# Mutating a nanobody against a Eubacteriales carrier domain-containing protein

The target is a carrier domain-containing protein from Eubacteriales: MEEKIKKIVQMALEEVNEDADEVIEYGENTALFGKGEGMDSFSFVTLISNIEEQIQEQFGKEVYLVSDQVYEKKYNPFATIGSLEKYIAEQVQEEA

Starting nanobody, numbered sequentially rather than by an antibody scheme: EVQLVESGGGLVQAGGSLRLSCVASGIKHGLDWTAWYRQPPGNERDWVATIFLTSLTYADSVKGRFTVSRDNAKNTLYLQMNSLEPEDTATYYCWDLHYEIWGQGTLVTVSS

The two are predicted to dock like this:
């Protein structure tokens, strides 16, 4: 599961980077979307959409990573690539 | 230096209306992912409404009564509150997810 999630995120990021003005390189502690750093909102939405599509293909599950529960958390799950991967793992397990 | 400042709170009778403002300063992008929360006295902060790009979402408890809107030219988020009830009494906060910053809050008191 962890290895599949990392691959999904890496591939989705590579796709977004193809059209991006600023490239975000894959790294667990890399700032993604938080503290005023990382990608812009459109690139981020594209990244999330790509990830959700891959989760459907790889795990056969329909998850929505941007949902009401994000606003209930005490932390931003999208702040880094690592936090995103942890959040994805939680969402995939909850749908099992 | 990014700051969010809420205003427009006050005392209002049940059934009344109030409009809150959240003014941002020091931001480099628009208020594309910003939300309203509220903290009732003695309780935890609850989500109220979110604006994400062009999408608007609301907590079930406020649907049909509250409307969120945004004026990016003024870096301002609004919350129009109609048909207010005593249970809407709370300190209302705005939050920007991208900058991960809260405002200081504005108190709304709804009397019966």
């Amino acid at each position: 599961m962890e290895e599949k999630i990392k691959k999904i995120v890496q591939m989705a990021l590579e796709e977004v980077n193809e059209d991006a003005d600023e490239v975000i390189e894959y790294g667990e502690n890399t700032a993604l979307f938080g503290k005023g750093e990382g990608m812009d909102s459109f690139s981020f939405v594209t990244l999330i959409s790509n990830i959700e599509e891959q989760i459907q293909e790889q795990f056969g599950k329909e998850v929505y990573l941007v949902s009401d529960q994000v606003y209930e958390k005490k932390y931003n799950p999208f702040a880094t690539i690592g936090s995103l991967e942890k959040y994805i793992a939680e969402q995939v397990q909850e749908e099992a | 230096e990014v700051q969010l400042v809420e205003s427009g709170g006050g005392l209002v009778q049940a059934g009344g209306s109030l409009r809150l403002s959240c003014v941002a300063s020091g931001i480099k992008h628009g208020l594309d992912w910003t939300a309203w929360y509220r903290q009732p006295p003695g309780n935890e902060r609850d989500w109220v409404a979110t604006i994400f790009l062009t999408s608007l979402t609301y907590a079930d408890s406020v649907k049909g009564r509250f409307t969120v809107s945004r004026d990016n030219a003024k870096n301002t988020l609004y919350l129009q509150m109609n048909s207010l009830e005593p249970e809407d009494t709370a300190t209302y906060y705005c939050w920007d997810l991208h900058y991960e910053i809260w405002g200081q809050g504005t108190l709304v008191t709804v009397s019966s």

All structures and binding outcomes here are computed predictions, and none has been measured.

## Aspartate 32 to phenylalanine, leucine 97 to isoleucine

The starting nanobody is our first baseline. Its Asp32, in CDR1, rests against target Ser41, while Leu97 in CDR3 touches target Phe33 and Asn76.

Predicted affinity is lower, and the mutant has no reliable placement on the target. A large aromatic ring may suit the polar serine poorly, but neither mutation is tested alone.

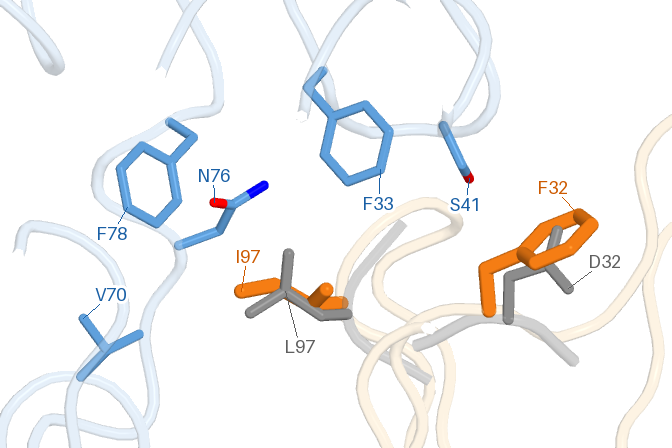
Leucine 97 to isoleucine and aspartate 32 to phenylalanine near target Phe33, Ser41 and Asn76, with old side chains gray, new ones orange and target residues blue. These views use one predicted model apiece and draw its polar contacts as dashes; some don't hold up in repeat predictions, and the text doesn't count them.

## Aspartate 32 to isoleucine, leucine 53 to phenylalanine, leucine 97 to proline, tyrosine 99 to leucine

Besides the same two positions, this mutant alters Leu53 in CDR2, which meets target Val45, and Tyr99 in CDR3, which meets target Gly36.

The modelled interaction gets weaker, leaving the binding geometry uncertain. Proline restricts the backbone and could distort CDR3, though any of the four mutations might contribute.

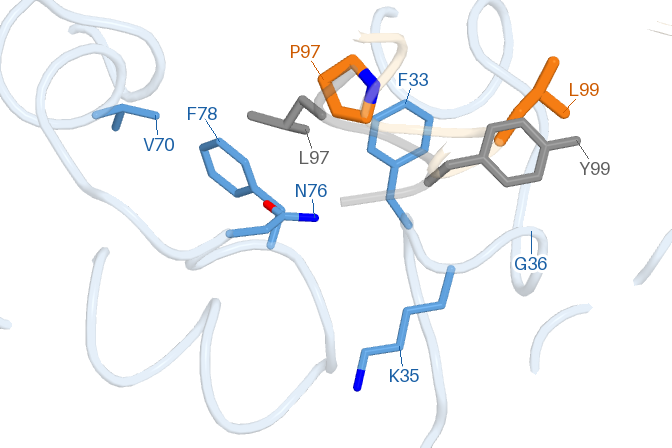
Leucine 97 to proline and tyrosine 99 to leucine, with target Phe33, Gly36 and Asn76.

## Histidine 98 to arginine

In CDR3, His98 lies against target Phe33, Gly34 and Gly36 and hydrogen-bonds to the target backbone from Lys35 to Glu37.

Predicted affinity is essentially unchanged, so the baseline stays. Arginine keeps those hydrogen bonds and adds one to the backbone of target Met39. Meanwhile, binder Glu100 loses its salt bridge to target Lys35 and its hydrogen bond to Asn76, so gains and losses may cancel.

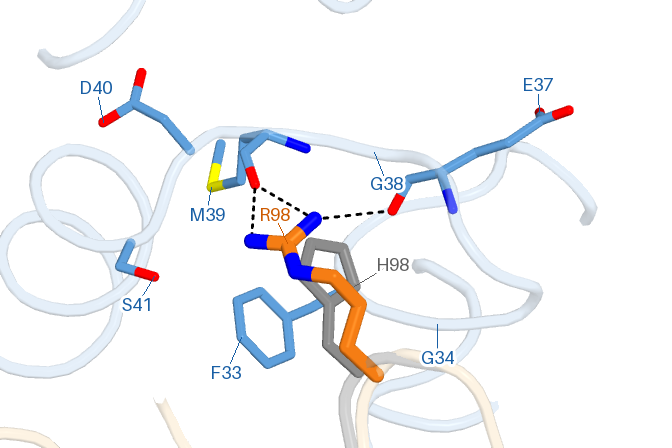
Histidine 98 to arginine beside target Phe33, Gly34, Glu37 and Met39.

## Histidine 29 to tryptophan

The binder's His29, in CDR1, makes no consistent contact with the target.

The modelled interface improves, and this mutant becomes the baseline. Trp29 lies along target Gly36, Glu37, Gly38 and Asp40. Glycines leave the backbone exposed, probably offering a good surface for a broad, flat ring. Binder His98 also trades its packing against the target's Gly34 and Gly36 for a hydrogen bond to the Met39 backbone.

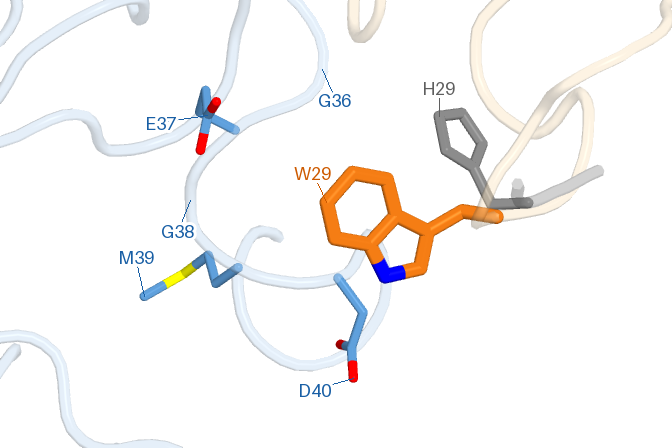
Histidine 29 to tryptophan, with the target loop from Gly36 to Asp40.

## Threonine 50 to serine, phenylalanine 52 to isoleucine, leucine 53 to alanine, glutamate 100 to leucine

In CDR2, Thr50 touches target Tyr71, Phe52 touches Val45 and Val66, and Leu53 touches Val45. Glu100 in CDR3 forms a salt bridge with target Lys35 and hydrogen-bonds to its backbone and to Asn76.

Predicted affinity decreases sharply, and no dependable complex emerges. Shrinking three side chains while removing a charge probably gives up both packing and polar contacts.

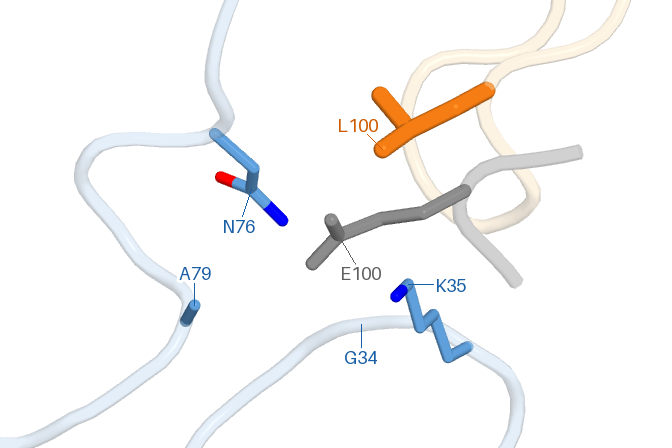
Glutamate 100 to leucine near target Gly34, Lys35 and Asn76.

## Phenylalanine 52 to tyrosine, tryptophan 95 to glutamine, leucine 97 to phenylalanine, glutamate 100 to aspartate

Binder Phe52 sits on the two target valines, Leu97 on Phe33 and Asn76, and Glu100 on Gly34, Lys35 and Asn76. Trp95, in CDR3, has no stable target contact.

This combination is expected to reduce affinity greatly, and its orientation is unresolved. Aspartate keeps the charge but may be too short for glutamate's partners, one of several possible causes.

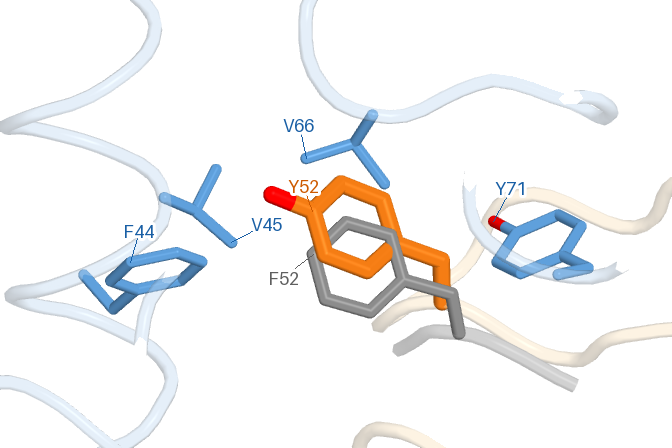
Phenylalanine 52 to tyrosine, with target Phe44, Val45, Val66 and Tyr71.

## Glutamate 100 to histidine

Here only the binder's Glu100 changes, the residue linking CDR3 to target Lys35 and Asn76.

The modelled interaction gets much weaker, with no trustworthy pose. Histidine cannot supply a negative charge, so this baseline seems to depend on glutamate's polar network.

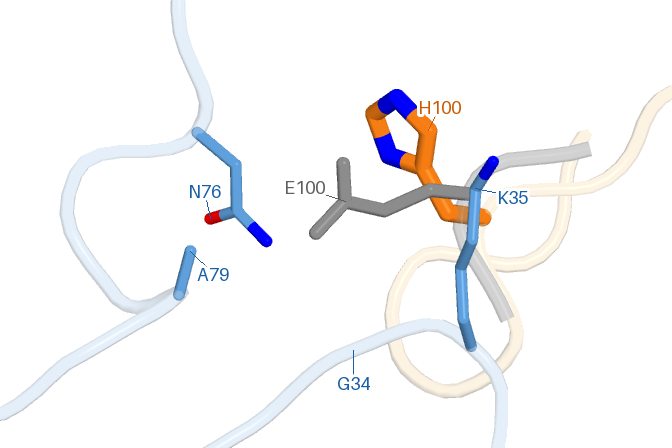
Glutamate 100 to histidine beside target Gly34, Lys35 and Asn76.

## Tryptophan 29 to proline

The binder's Trp29 covers the target loop at Gly36, Glu37, Gly38 and Asp40.

Predicted affinity decreases. Pro29 makes no lasting target contact, and binder His98 loses its bond to the target Met39 backbone. Since neither histidine nor proline engages the loop, tryptophan's reach probably matters.

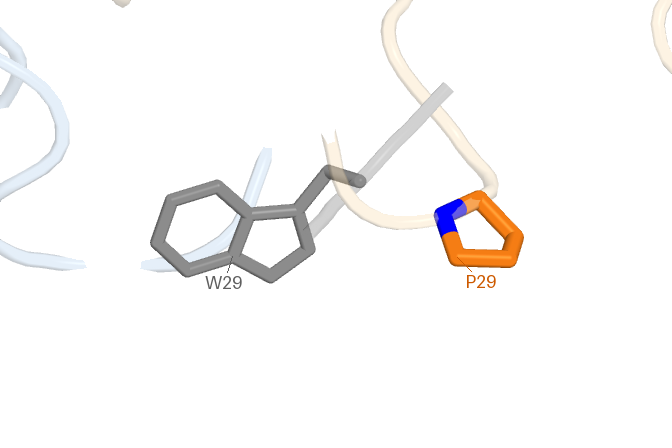
Tryptophan 29 to proline, with the old binder laid onto the new pose and no target residue close enough to draw.

## Aspartate 32 to glutamate, glutamate 100 to glutamine

Binder Asp32 adjoins target Ser41, and Glu100 pairs with target Lys35.

The modelled interface deteriorates severely, and the nanobody cannot be placed with confidence. Glutamine preserves glutamate's shape without its charge, which again suggests the salt bridge matters here, although the longer residue at 32 could share the blame.

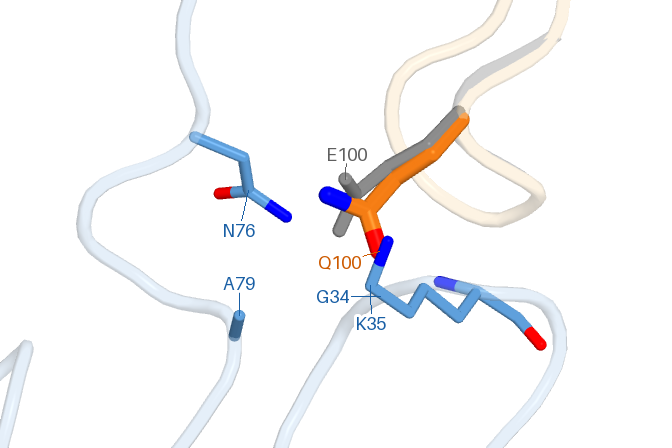
Glutamate 100 to glutamine near target Lys35 and Asn76, with the mutant laid onto the baseline's pose.

## Threonine 50 to aspartate, leucine 53 to phenylalanine, leucine 97 to tyrosine, glutamate 100 to leucine

These binder residues contact, in order, target Tyr71, Val45, the Phe33 and Asn76 pair, and the region around Lys35.

Predicted affinity is far lower, and no convincing arrangement is found. Losing Glu100 may be enough, while the two added rings could also crowd the interface.

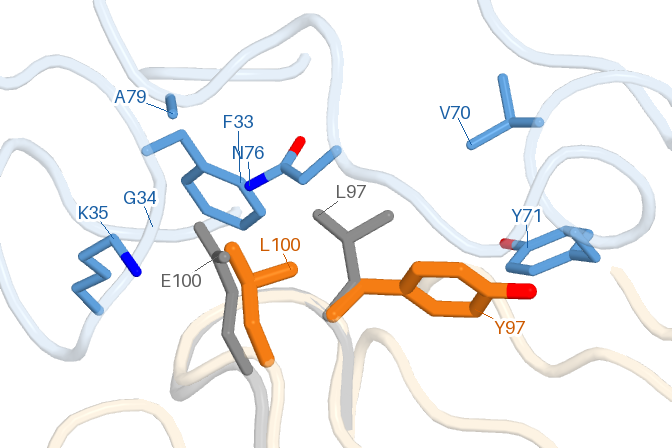
Leucine 97 to tyrosine and glutamate 100 to leucine near target Phe33, Lys35 and Asn76, with the mutant laid onto the baseline's pose.

## Tryptophan 33 to phenylalanine, phenylalanine 52 to glutamate, histidine 98 to arginine, glutamate 100 to serine

Trp33 in CDR1 sits among target Phe33, Phe44, Val66, Tyr71 and Phe78. Binder Phe52 covers target Val45 and Val66, His98 bonds to the glycine-rich loop's backbone, and Glu100 holds Lys35 and Asn76.

Predicted affinity increases greatly, and all four mutations enter the baseline. The nanobody shifts position. Its Phe33 nestles against target Phe33, Phe44, Val45 and Val66, and Glu52 hydrogen-bonds to target Tyr71, which binder Ala35 and Trp95 now touch too. Arg98 hydrogen-bonds to target Ser41 and the backbones of Gly34 and Met39, while Ser100 only grazes Tyr75 and Asn76.

The new pose apparently makes the salt bridge dispensable. Arginine alone made little difference earlier, so the credit belongs to the combination.

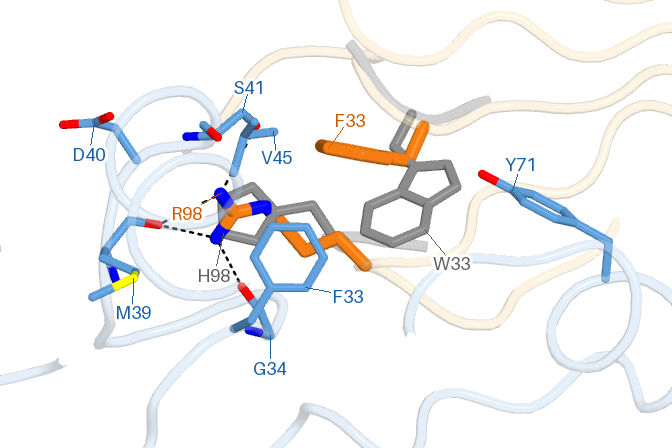
Histidine 98 to arginine and tryptophan 33 to phenylalanine, with target Phe33, Gly34, Met39, Ser41, Val45 and Tyr71.

## Phenylalanine 33 to glutamate, threonine 50 to valine, leucine 53 to histidine, serine 100 to threonine

Binder Phe33 occupies the target's hydrophobic patch, with Leu53 alongside on Val45. Thr50 touches target Tyr71, and Ser100 brushes Tyr75 and Asn76.

The modelled interaction becomes far weaker, and the pose is doubtful. Burying a charge among phenylalanines and valines is costly, making Glu33 a plausible but unisolated cause.

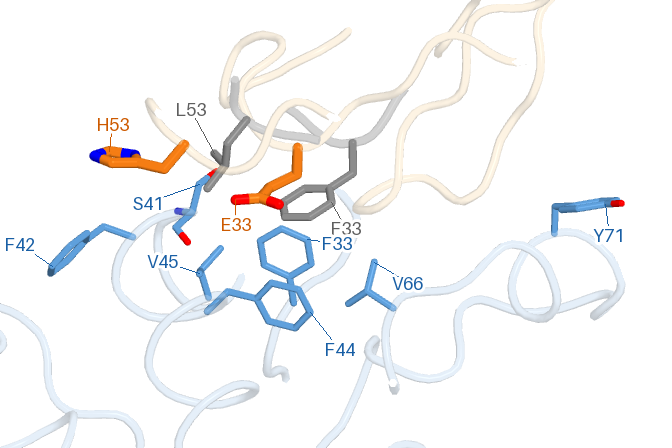
Phenylalanine 33 to glutamate and leucine 53 to histidine, with target Phe33, Phe44, Val45 and Val66.

## Leucine 53 to glycine, tyrosine 99 to serine

The binder's Leu53 leans on target Val45, and Tyr99 now lies against target Lys35.

Together these mutations are expected to reduce affinity substantially, and they yield no credible docking. Both remove much of a contacting side chain, and glycine may also loosen CDR2.

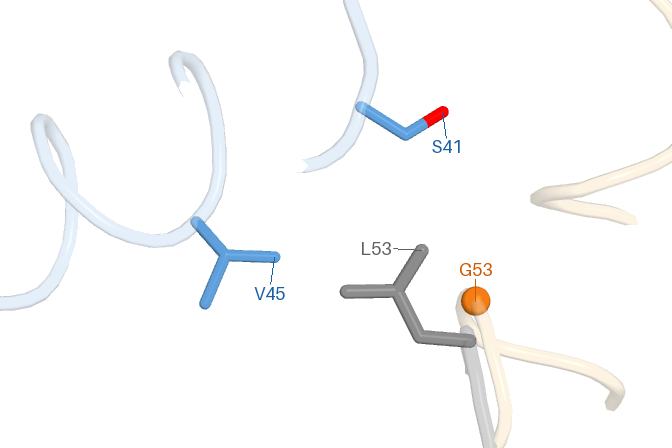
Leucine 53 to glycine near target Ser41 and Val45.

## Threonine 50 to phenylalanine

Thr50 in CDR2 contacts only target Tyr71.

The modelled interaction gets stronger, so Phe50 is carried forward. It reaches target Asp68 as well as Tyr71, and binder Tyr37 gains packing against that tyrosine. The larger ring probably completes an aromatic cluster around it.

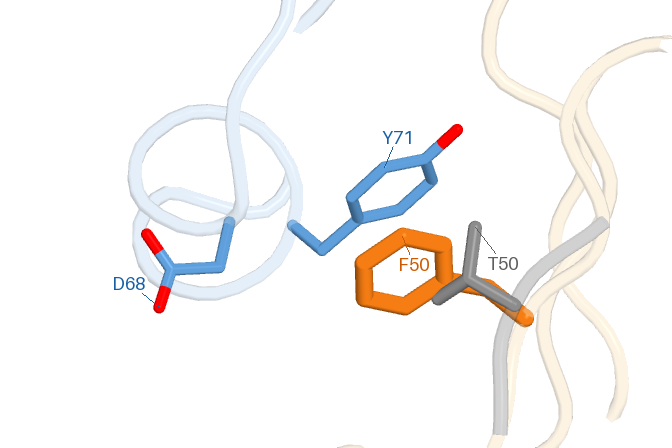
Threonine 50 to phenylalanine beside target Asp68 and Tyr71.

## Leucine 56 to proline, leucine 97 to isoleucine

Leu56 in CDR2 has no regular target partner. Binder Leu97 now contacts target Phe33, Val70, Asn76 and Phe78, and its backbone hydrogen-bonds to Asn76.

Predicted affinity is higher, and both mutations join the baseline. Ile97 exchanges target Phe33 for Tyr71 and keeps the other contacts, while Pro56 still makes none. Isoleucine's branching may fit this pose better, or proline may stiffen CDR2. Ile97 also appeared in the weaker first mutant, with a different companion mutation and baseline, so context may matter.

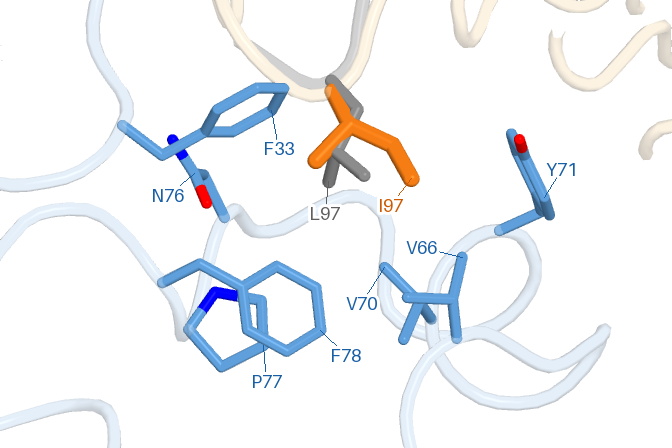
Leucine 97 to isoleucine among target Phe33, Val70, Tyr71, Asn76 and Phe78.

## Phenylalanine 50 to methionine

The binder's Phe50 spans target Asp68 and Tyr71.

The modelled interface deteriorates, so phenylalanine stays. Met50, like threonine before it, touches only Tyr71, suggesting that a broad ring covers this site better than a flexible chain.

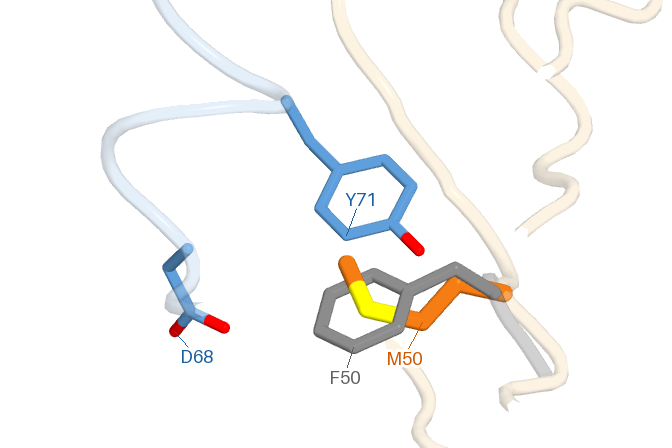
Phenylalanine 50 to methionine, with target Asp68 and Tyr71.

## The resulting design

The best design carries Trp29, Phe33, Phe50, Glu52, Pro56, Ile97, Arg98 and Ser100. Its interface is confidently modelled, and its predicted affinity is far higher than the starting nanobody's.

Final sequence: EVQLVESGGGLVQAGGSLRLSCVASGIKWGLDFTAWYRQPPGNERDWVAFIELTSPTYADSVKGRFTVSRDNAKNTLYLQMNSLEPEDTATYYCWDIRYSIWGQGTLVTVSS

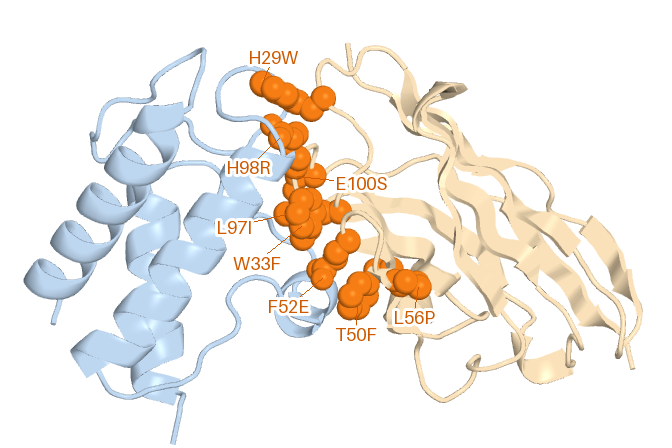
The final complex, with the target pale blue, the binder pale orange and side chains that differ from the start as orange spheres.

## What this target wants from a binder

The predictions favor surrounding target Tyr71 with aromatic side chains: Phe50, framework Tyr37 and Trp47, and Trp95. Binder Glu52 adds a hydrogen bond and Ile97 an aliphatic contact. The target's Phe33, Phe44, Val45 and Val66 patch suits hydrophobic residues, here phenylalanine at binder position 33, with Leu53 on Val45.

Along the target's glycine-rich loop, the models favor a large ring at binder position 29 and hydrogen-bond donors at 98. Target Ser41 pairs with binder Asp32 and Arg98, and Lys35 with Tyr99.

The predictions discourage proline at 29 and methionine at 50. From combined mutations, they also caution against a charge at 33, replacing Asp32, or trimming Leu53 and Tyr99. Position 100 appears to depend on the pose: the original arrangement favors glutamate, whereas the shifted one accommodates serine.